Substitutions in an antibody Fv directed against a DUF937 domain-containing protein

The target was a DUF937 domain-containing protein, or possibly one domain of it: MGILDTIQSLAGQVGQDSQGDQAKVAGGFIQALTQHPEGIQGILNSFTQNGMAEHVGAWSNGQTAAATPDQIQQGLAGTGLIEKTAEHAGVSPQVVQAALTTVLPMLVQHFAPGGQAAPQSSLGGLATQFLSRFA

The starting Fv, with heavy (H:) and light (L:) chains each numbered sequentially, was: VH: EVQLVESGGGLVQPGGSLRLSCAASGFDLFLSAMTWVRQAPGKGLEWIGYIIPILNIAYYASWAKSRSTISRDTSKNTVYLQMGSLRAEDMAVYYCARRGIMKYEGLDAWGQGTTVTVSS VL: AIRMTQSPSSFSASTGDRVTITCQASESIGKYLSWYQQKPGKAPKLLIYYASSLQSGVPSRFSGSGSGTDFTLTISSLQPEDFATYYCAQDPSPDTLQGVFGGGTKVEIK

Predicted complex (target, then binder):
């Protein structure tokens, strides 16, 4: 097995682990959101305050705006959401940041269409179901 | 009121494929685990797979994994089943069902099914 | 994969009878078990979830019990509308990401 084959094997493994991590992070993030004082609106406010209004604007309108793990960290800085998600999901903050590059746009698109954050009541029970049944 | 309506059944050839739709109303499909179940004539119920809430991640019975894809389009509140390499044993009524969100959930809402016939 | 075995496969009963249907899992599934009723030409209907919890709108004559590997559905006094086929199902759990149905039990008019 050569070095190139080893790199390709690790890349495939990361892809499969990434889906499992996405499910764990989604559940942990939703639980963190239900505990957050501003909830979904807090995401929009934090990204805007951290100079990333364009990302949440695009996501809320169903448009693609890729974010790096560092941009996720920057956009959520000061919210405590990454740290709480890591605790709930049982993964590292780095895994949370990576998974949120996929998870966060989906949540913003659904829960904040047109920049209008939906009520958090629709999140009840879902975090527990994710963490106990799907992740 | 919660409703699920399957469509896309009909006559297919062996080796062909099917694409079934399940239109949901009365609830948010994005937040629901959606399940496909089938029933061959005179036989019992057979679980095919489900797609989890929020994410586009689906889980399948081992027999279905290699030839099935479950997906959703949340803008249409619709979930799909695609299945290829069809055989006579795939002839069945295909149901979609919602897994309950609240606590421990069974399949608490079902469509009336769509029939797939595989010709010889 | 987990196998679900229902007993009996069919039987005849009269209105008013107490009916018991059993379901056995090949390994422990905790309480992640549901019961369904199906009439000819109709979709299944959820009766019991989490082994013993009665679904909203289901008559109280239906009850479920058990945990682990052995589960029971009981109809305390069979009514004319209860002649149907009954299925148990293992629901997906943290240890198993797949669902499995039992083979079904047909309750026929004696």
């Amino acid at each position: 097995m050569g070095i190139l084959d080893t790199i390709q094997s690790l890349a495939g493994q990361v892809g499969q682990d990434s889906q499992g991590d996405q499910a764990k992070v989604a559940g942990g993030f939703i639980q963190a959101l239900t505990q957050h004082p501003e909830g979904i609106q807090g995401i929009l406010n934090s990204f805007t305050q951290n100079g990333m209004a364009e990302h949440v604007g695009a996501w809320s309108n169903g448009q693609t705006a890729a974010a790096t793990p560092d941009q996720i960290q920057q956009g959520l800085a000061g919210t405590g959401l990454i740290e709480k998600t890591a605790e709930h999901a049982g993964v590292s903050p780095q895994v949370v940041q990576a998974a949120l590059t996929t998870v966060l746009p989906m949540l913003v698109q659904h829960f904040a269409p047109g920049g209008q954050a939906a009520p958090q009541s629709s999140l009840g029970g879902l975090a527990t179901q994710f963490l106990s049944r799907f992740a | 009121e919660v409703q699920l309506v399957e469509s896309g059944g009909g006559l297919v050839q062996p080796g062909g494929s099917l694409r079934l739709s399940c239109a949901a109303s009365g609830f948010d499909l994005f937040l629901s685990a959606m399940t496909w179940v089938r029933q061959a004539p005179g036989k019992g119920l057979e679980w095919i797979g489900y797609i989890i809430p929020i994410l586009n991640i689906a889980y399948y019975a081992s027999w279905a994994k290699s030839r099935s894809t479950i997906s959703r389009d949340t803008s249409k509140n619709t979930v799909y089943l695609q299945m290829g390499s069809l055989r006579a044993e795939d002839m069945a009524v295909y149901y979609c069902a919602r897994r309950g969100i609240m606590k421990y959930e069974g399949l608490d809402a079902w469509g009336q099914g769509t029939t797939v016939t595989v010709s010889s | 994969a987990i196998r679900m075995t229902q007993s009996p496969s069919s039987f005849s009963a009269s209105t008013g009878d107490r009916v018991t249907i059993t379901c056995q899992a090949s390994e422990s599934i905790g309480k992640y078990l549901s019961w369904y009723q199906q009439k000819p030409g109709k979709a299944p209907k959820l009766l019991i979830y989490y082994a013993s919890s009665l679904q909203s709108g289901v008559p109280s004559r239906f009850s479920g019990s058990g945990s682990g590997t052995d589960f029971t559905l009981t109809i305390s006094s069979l009514q004319p509308e209860d002649f149907a086929t009954y299925y148990c199902a293992q629901d997906p759990s943290p240890d198993t990401l797949q669902g499995v149905f039992g083979g079904g039990t047909k309750v026929e008019i004696k």

All structures and binding effects described here were predicted by computation, and none is an experimental finding.

The first variant was H:L55V + H:M102F. H:Leu55, in CDR-H2, lay against target Gln22 and Ala23 (target residues carry no prefix), while H:Met102, in CDR-H3, had no consistent contact. The predicted outcome, with the starting design as the point of comparison, was a loss. The pose shifted and H:Phe30 picked up Phe111, but H:Val55 only grazed Gln22, Ala26, Val103 and Met106, and H:Phe102 only brushed Arg133. Valine may have been too short to replace leucine, although the two substitutions were not separated. The starting sequence remained the working design.

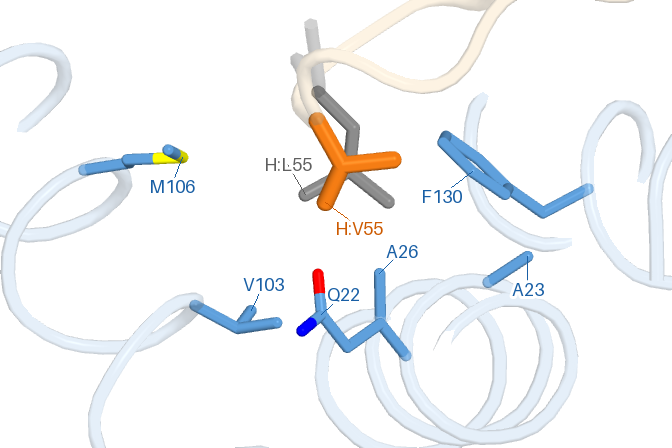
H:L55V near Gln22, Ala23, Ala26, Val103 and Met106, with the old side chain in gray, the new one in orange and target residues in blue. Only one of the repeated predictions is pictured each time, with dashes for its possible hydrogen bonds; only those that persist from model to model count as bonds in the text.

Consider next H:I101N + H:K103E + L:P94Q. In CDR-H3, H:Ile101 skimmed Gln129 and H:Lys103 had no lasting partner; in CDR-L3, L:Pro94 rested on Arg133. This variant was predicted to improve binding, and it became the working design. H:Asn101 formed a backbone hydrogen bond to Gln129, H:Glu103 lightly touched Ser132, and L:Gln94 grazed Leu131, Ser132, Arg133 and Ala135. Polar side chains and less positive charge plausibly suited this polar, arginine-bearing end of the target, but no one substitution could be credited.

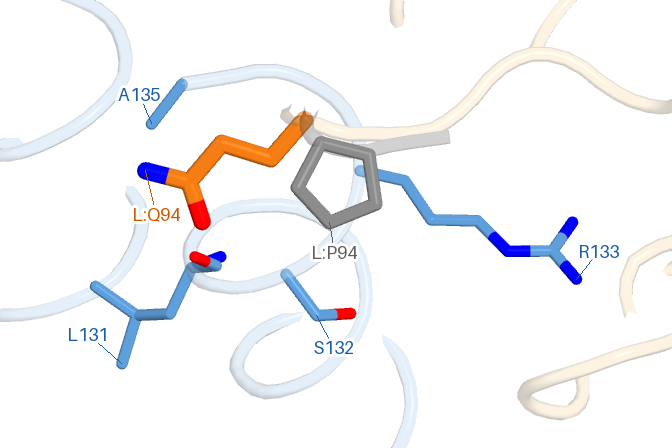
L:P94Q beside Leu131, Ser132, Arg133 and Ala135.

Binding was then examined for H:F30I + H:E103L + L:D91H. H:Phe30, in CDR-H1, lay on Met106 and His110, H:Glu103 just reached Ser132, and L:Asp91, in CDR-L3, had no regular contact. The result was a large predicted loss relative to the working design. No reliable pose emerged, so there were no new contacts to inspect. Removing two acidic groups may have made the Fv less hospitable to Arg133, though the loss of the aromatic ring could also have contributed.

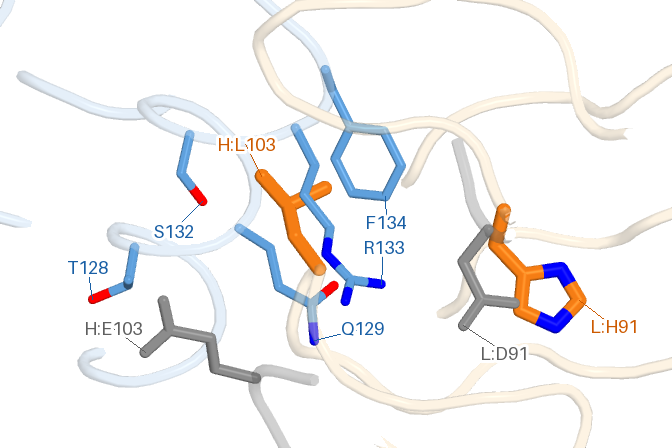
H:E103L and L:D91H, overlaid on the earlier design's pose, with Gln129, Ser132, Arg133 and Phe134.

H:F30M + H:L55V altered the residues that met Met106 and His110, and Gln22 and Ala23, respectively. The computed outcome, against the working design, was a large loss. The Fv could not be placed on the target with confidence. Valine at H:55 had now appeared in two discarded variants, which cast suspicion on it without isolating it.

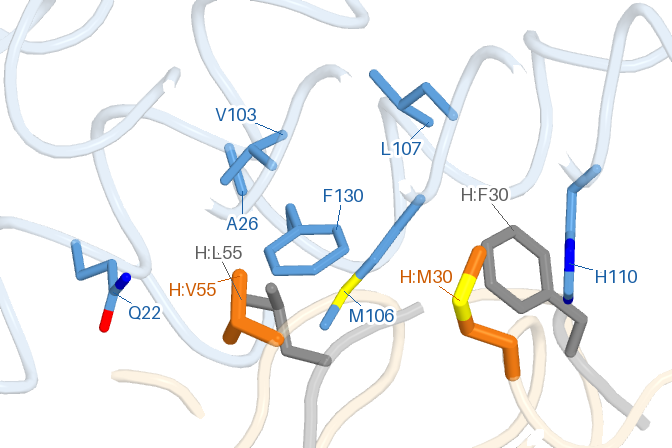
H:L55V and H:F30M with Gln22, Val103, Met106, His110 and Phe130.

Now take H:F30M alone, replacing the ring that lay on Met106 and His110. It was predicted to leave binding about the same and was not adopted. H:Met30 retained His110, H:Ile54 gained His110 and Phe111, and H:Leu55 exchanged Ala23 for Phe130. These adjustments may have offset the lost packing on Met106. Since methionine was tolerated by itself, the preceding loss probably came from H:L55V, alone or in combination with it.

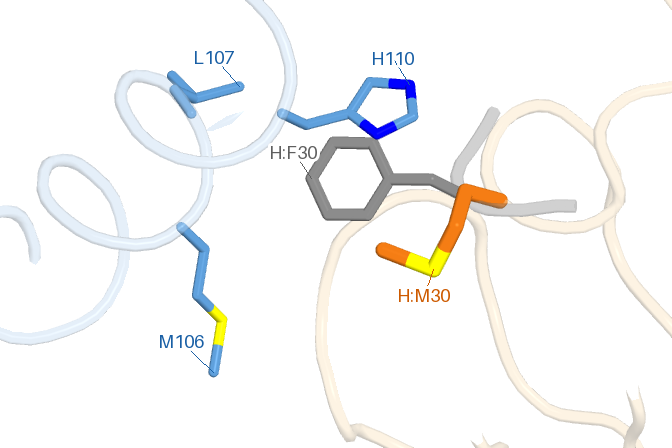
H:F30M beside Met106, Leu107 and His110.

In H:F30Y + H:Y104R + L:D91G, the residues replaced were H:Phe30 on Met106 and His110, H:Tyr104 of CDR-H3 at the fringe of Arg133, and L:Asp91, which had no stable contact. Modelled binding fell far below that of the working design. No dependable pose was found. Adding an arginine near Arg133 while removing an aspartate could have caused repulsion, and glycine might have loosened CDR-L3, but neither idea was tested separately.

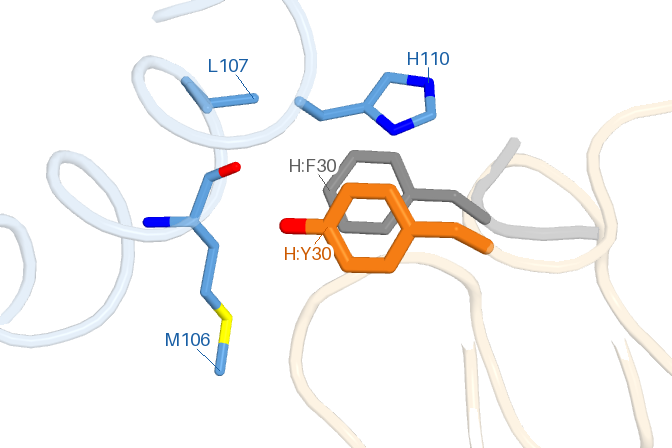
H:F30Y, overlaid on the earlier design's pose, with Met106, Leu107 and His110.

H:F30W + H:P53F + H:L55V changed H:Phe30 on Met106 and His110, H:Pro53 of CDR-H2 on Phe130 and Phe134, and H:Leu55 on Gln22 and Ala23. The predicted outcome, compared with the working design, was a severe loss. The position of the Fv was left uncertain. Larger rings may have crowded the target's helices, and replacing proline may have reshaped the loop, but the suspect valine was also present.

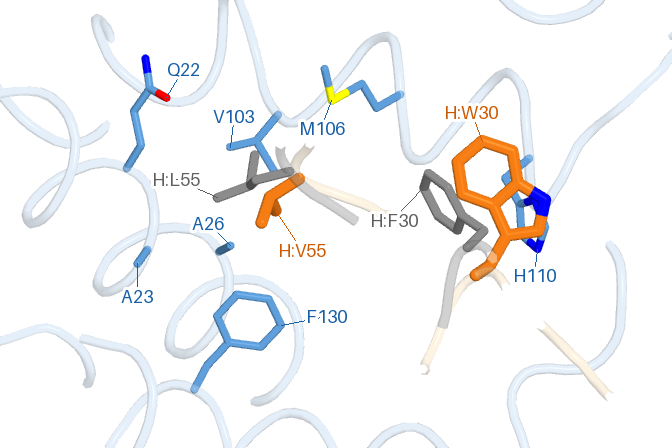
H:L55V and H:F30W, overlaid on the earlier design's pose, with Gln22, Ala23, Met106 and His110.

Consider H:I54V, which shortened a CDR-H2 side chain seated against Leu107 and Phe130. It was expected to leave binding essentially unchanged, and isoleucine was kept. The pose moved, yet H:Val54 met the same partners. Both amino acids are hydrophobic and branched at the beta carbon, so repositioning probably made up for the missing carbon.

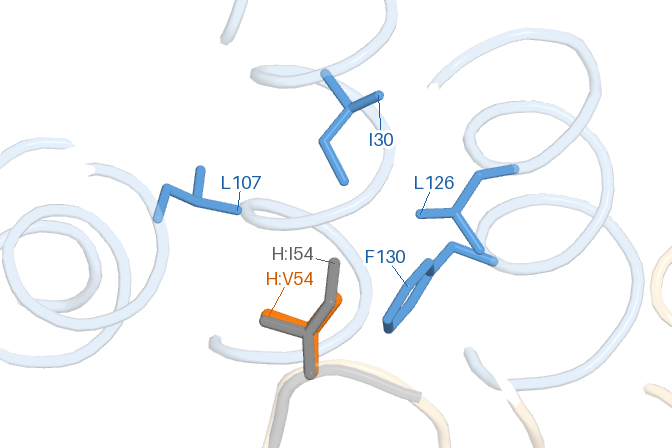
H:I54V with Ile30, Leu107, Leu126 and Phe130.

Binding was next examined for H:G100P, at a CDR-H3 glycine whose backbone was hydrogen-bonded to Gln129. The result was a predicted gain, and the variant became the working design. H:Pro100 lost that bond and made only faint contact with Gln129. In the shifted pose, however, H:Tyr50 formed a hydrogen bond to Arg133, H:Tyr59 met Phe134, and H:Asn101 settled against Gln129. Proline restricts the backbone, so the benefit probably came from a loop shape that placed other residues better.

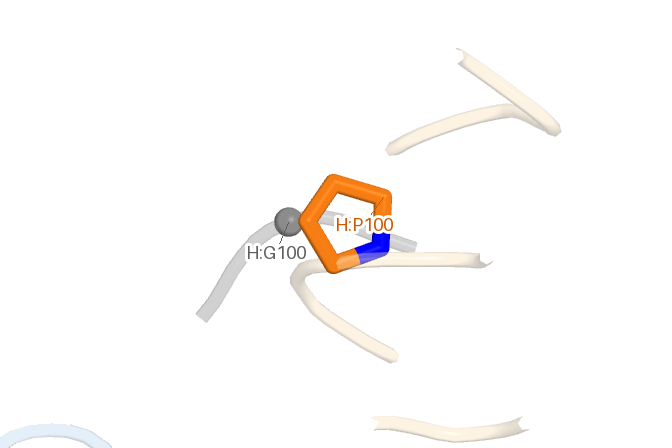
H:G100P, with no target residue near enough to be drawn.

H:P53S + H:P100S replaced one proline lying on Leu126 and Phe130 and another that grazed Gln129. The computed outcome, with the working design as reference, was a large loss. No credible pose remained. Serine would have relaxed both loops and put a hydroxyl against a hydrophobic patch. Because earlier designs had held a pose with glycine at H:100, H:P53S was the likelier cause, though it was not isolated.

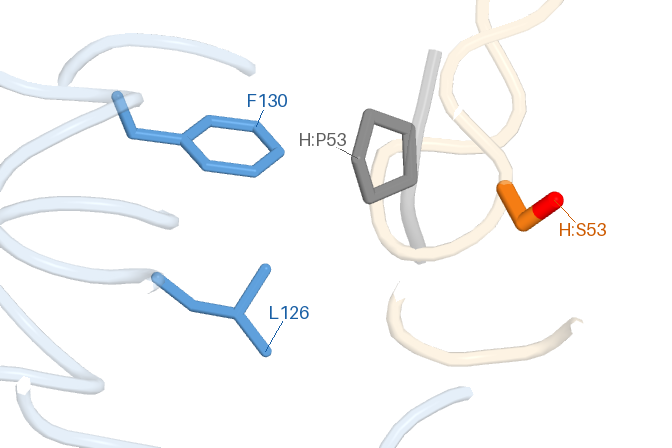
H:P53S, overlaid on the earlier design's pose, with Leu126 and Phe130.

Take H:I52V, which trimmed a CDR-H2 residue touching both Phe130 and Phe134. It was predicted to worsen binding and was set aside. H:Val52 kept Phe130 but no longer packed against Phe134, and a new contact between H:Leu55 and Phe130 evidently did not compensate. The shortening tolerated at H:54 thus seemed costly here, where it removed an aromatic partner.

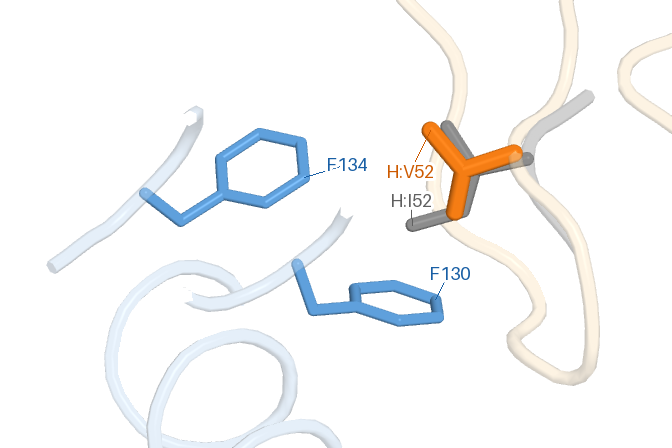
H:I52V beside Phe130 and Phe134.

H:F30M + L:G30D again replaced the ring on Met106 and His110, together with a CDR-L1 glycine that had no persistent contact. Modelled binding showed a gain over the working design, and both substitutions were carried forward. H:Met30 lay on His110, while L:Asp30 found no steady partner. H:Ile54 gave up Phe130 and gained Phe111, H:Leu55 took up Phe130, and H:Leu31 and H:Pro53 left Leu126. These contacts did not clearly explain the gain. H:F30M had been neutral before H:Pro100 was present, so the new background, a distant effect of the aspartate, or both could have mattered.

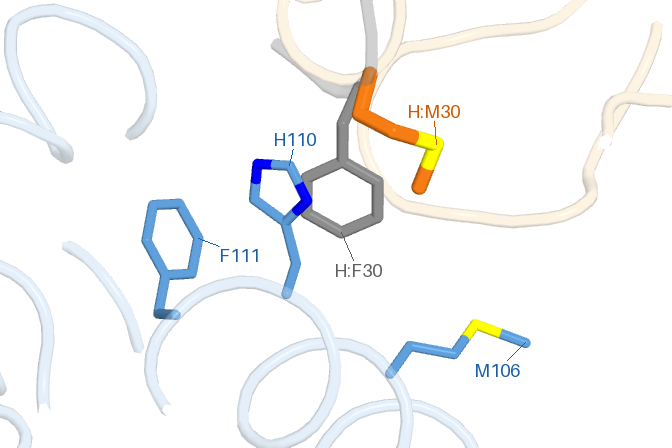
H:F30M with Met106, His110 and Phe111.

H:L55D put a carboxylate in place of the leucine that now touched Gln22, Val103 and Phe130. The predicted outcome, measured against the working design, was a large loss. No trustworthy pose was obtained. Aspartate would have removed hydrophobic packing and brought a charge against valine and phenylalanine, which could not replace its interactions with water.

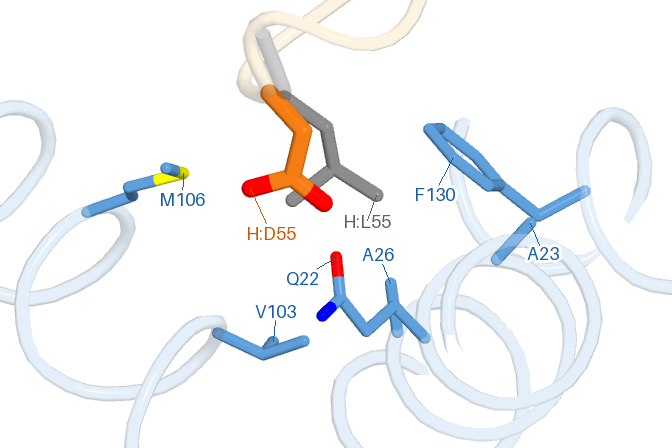
H:L55D, overlaid on the earlier design's pose, with Gln22, Ala26, Val103 and Phe130.

Consider also H:L55M, a conservative replacement for the same leucine against Gln22, Val103 and Phe130. It was predicted to weaken binding, and leucine stayed. H:Met55 kept Val103 and Phe130 and reached Ala26 and Met106, but lost Gln22. Hydrophobicity alone was apparently insufficient. Leucine's branched tip may have fitted better than flexible methionine or short valine.

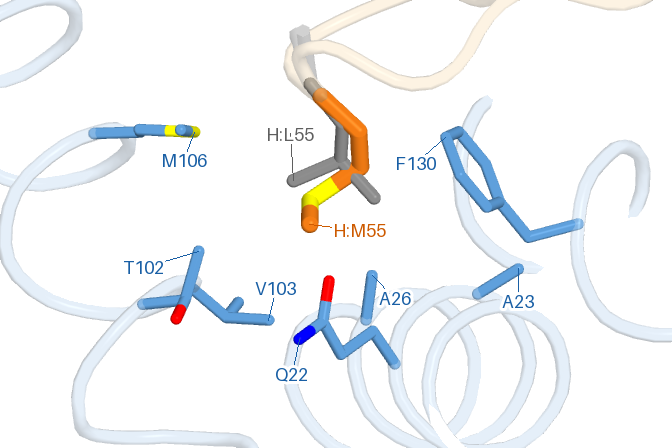
H:L55M with Gln22, Ala26, Val103, Met106 and Phe130.

In H:I54P + L:Q94F + L:T96D, the old H:Ile54 met Leu107, His110 and Phe111. L:Gln94 lay along Arg133 and hydrogen-bonded to the backbone of Ala135, and L:Thr96, also in CDR-L3, brushed Arg133. The result was a large predicted loss relative to the working design, which was retained. The variant had no well-defined pose. Consecutive prolines could have distorted CDR-H2, and phenylalanine could not supply glutamine's side-chain hydrogen bonding, but the individual effects were unresolved.

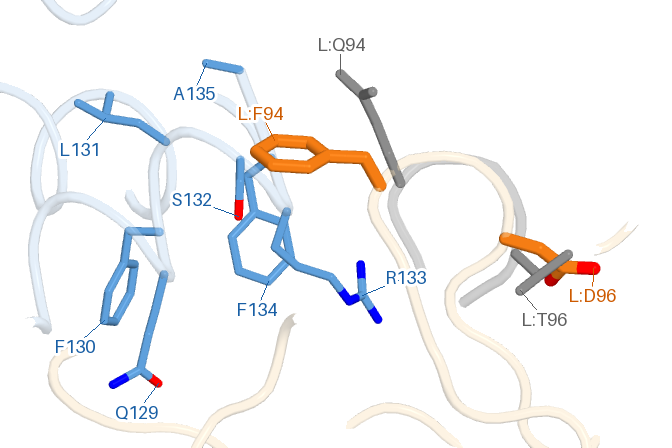
L:Q94F and L:T96D, overlaid on the earlier design's pose, with Ser132, Arg133, Phe134 and Ala135.

The best design carried H:F30M + H:G100P + H:I101N + H:K103E + L:G30D + L:P94Q. It had a confidently modelled interface and was predicted to bind far better than the starting Fv.

Its sequence was: VH: EVQLVESGGGLVQPGGSLRLSCAASGFDLMLSAMTWVRQAPGKGLEWIGYIIPILNIAYYASWAKSRSTISRDTSKNTVYLQMGSLRAEDMAVYYCARRPNMEYEGLDAWGQGTTVTVSS VL: AIRMTQSPSSFSASTGDRVTITCQASESIDKYLSWYQQKPGKAPKLLIYYASSLQSGVPSRFSGSGSGTDFTLTISSLQPEDFATYYCAQDPSQDTLQGVFGGGTKVEIK

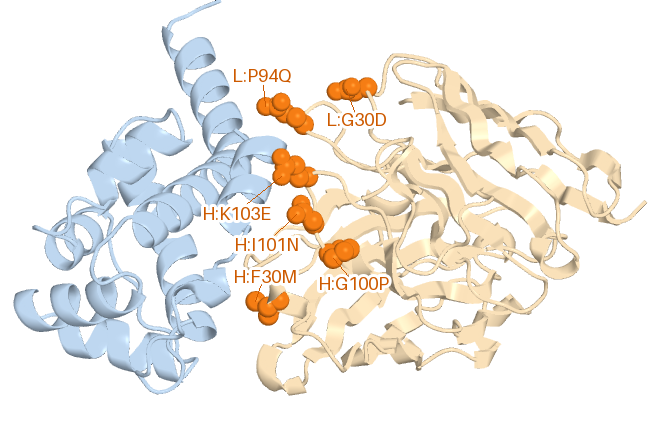
The whole final complex, with the target in pale blue, the Fv in pale orange and the side chains that differ from the start as orange spheres.

Overall, the predictions favored a hydrophobic CDR-H2 against the target's helices: isoleucine at H:52 for Phe134, proline at H:53 for Phe130, isoleucine or valine at H:54 for Leu107, and leucine at H:55 for Gln22, Val103 and Phe130. At His110, either methionine or phenylalanine served at H:30, alongside a hydrogen bond from the unvaried H:Asp28.

Near the target's C terminus, they favored proline at H:100 and, as a group, polar H:Asn101, H:Glu103 and L:Gln94 facing Gln129, Ser132, Arg133 and Ala135. H:Met102 packed against Gln129, Phe130 and Phe134, while H:Tyr50 and the backbone of L:Ser93 hydrogen-bonded to Arg133. H:Arg99 remained close to the like charge of Arg133 and was never varied.

The predictions most clearly disfavored shortening H:Ile52 and replacing H:Leu55, especially with aspartate. On the weaker evidence of combined substitutions, they also argued against replacing H:Pro53 or L:Asp91, putting proline at H:54, and adding positive charge near Arg133.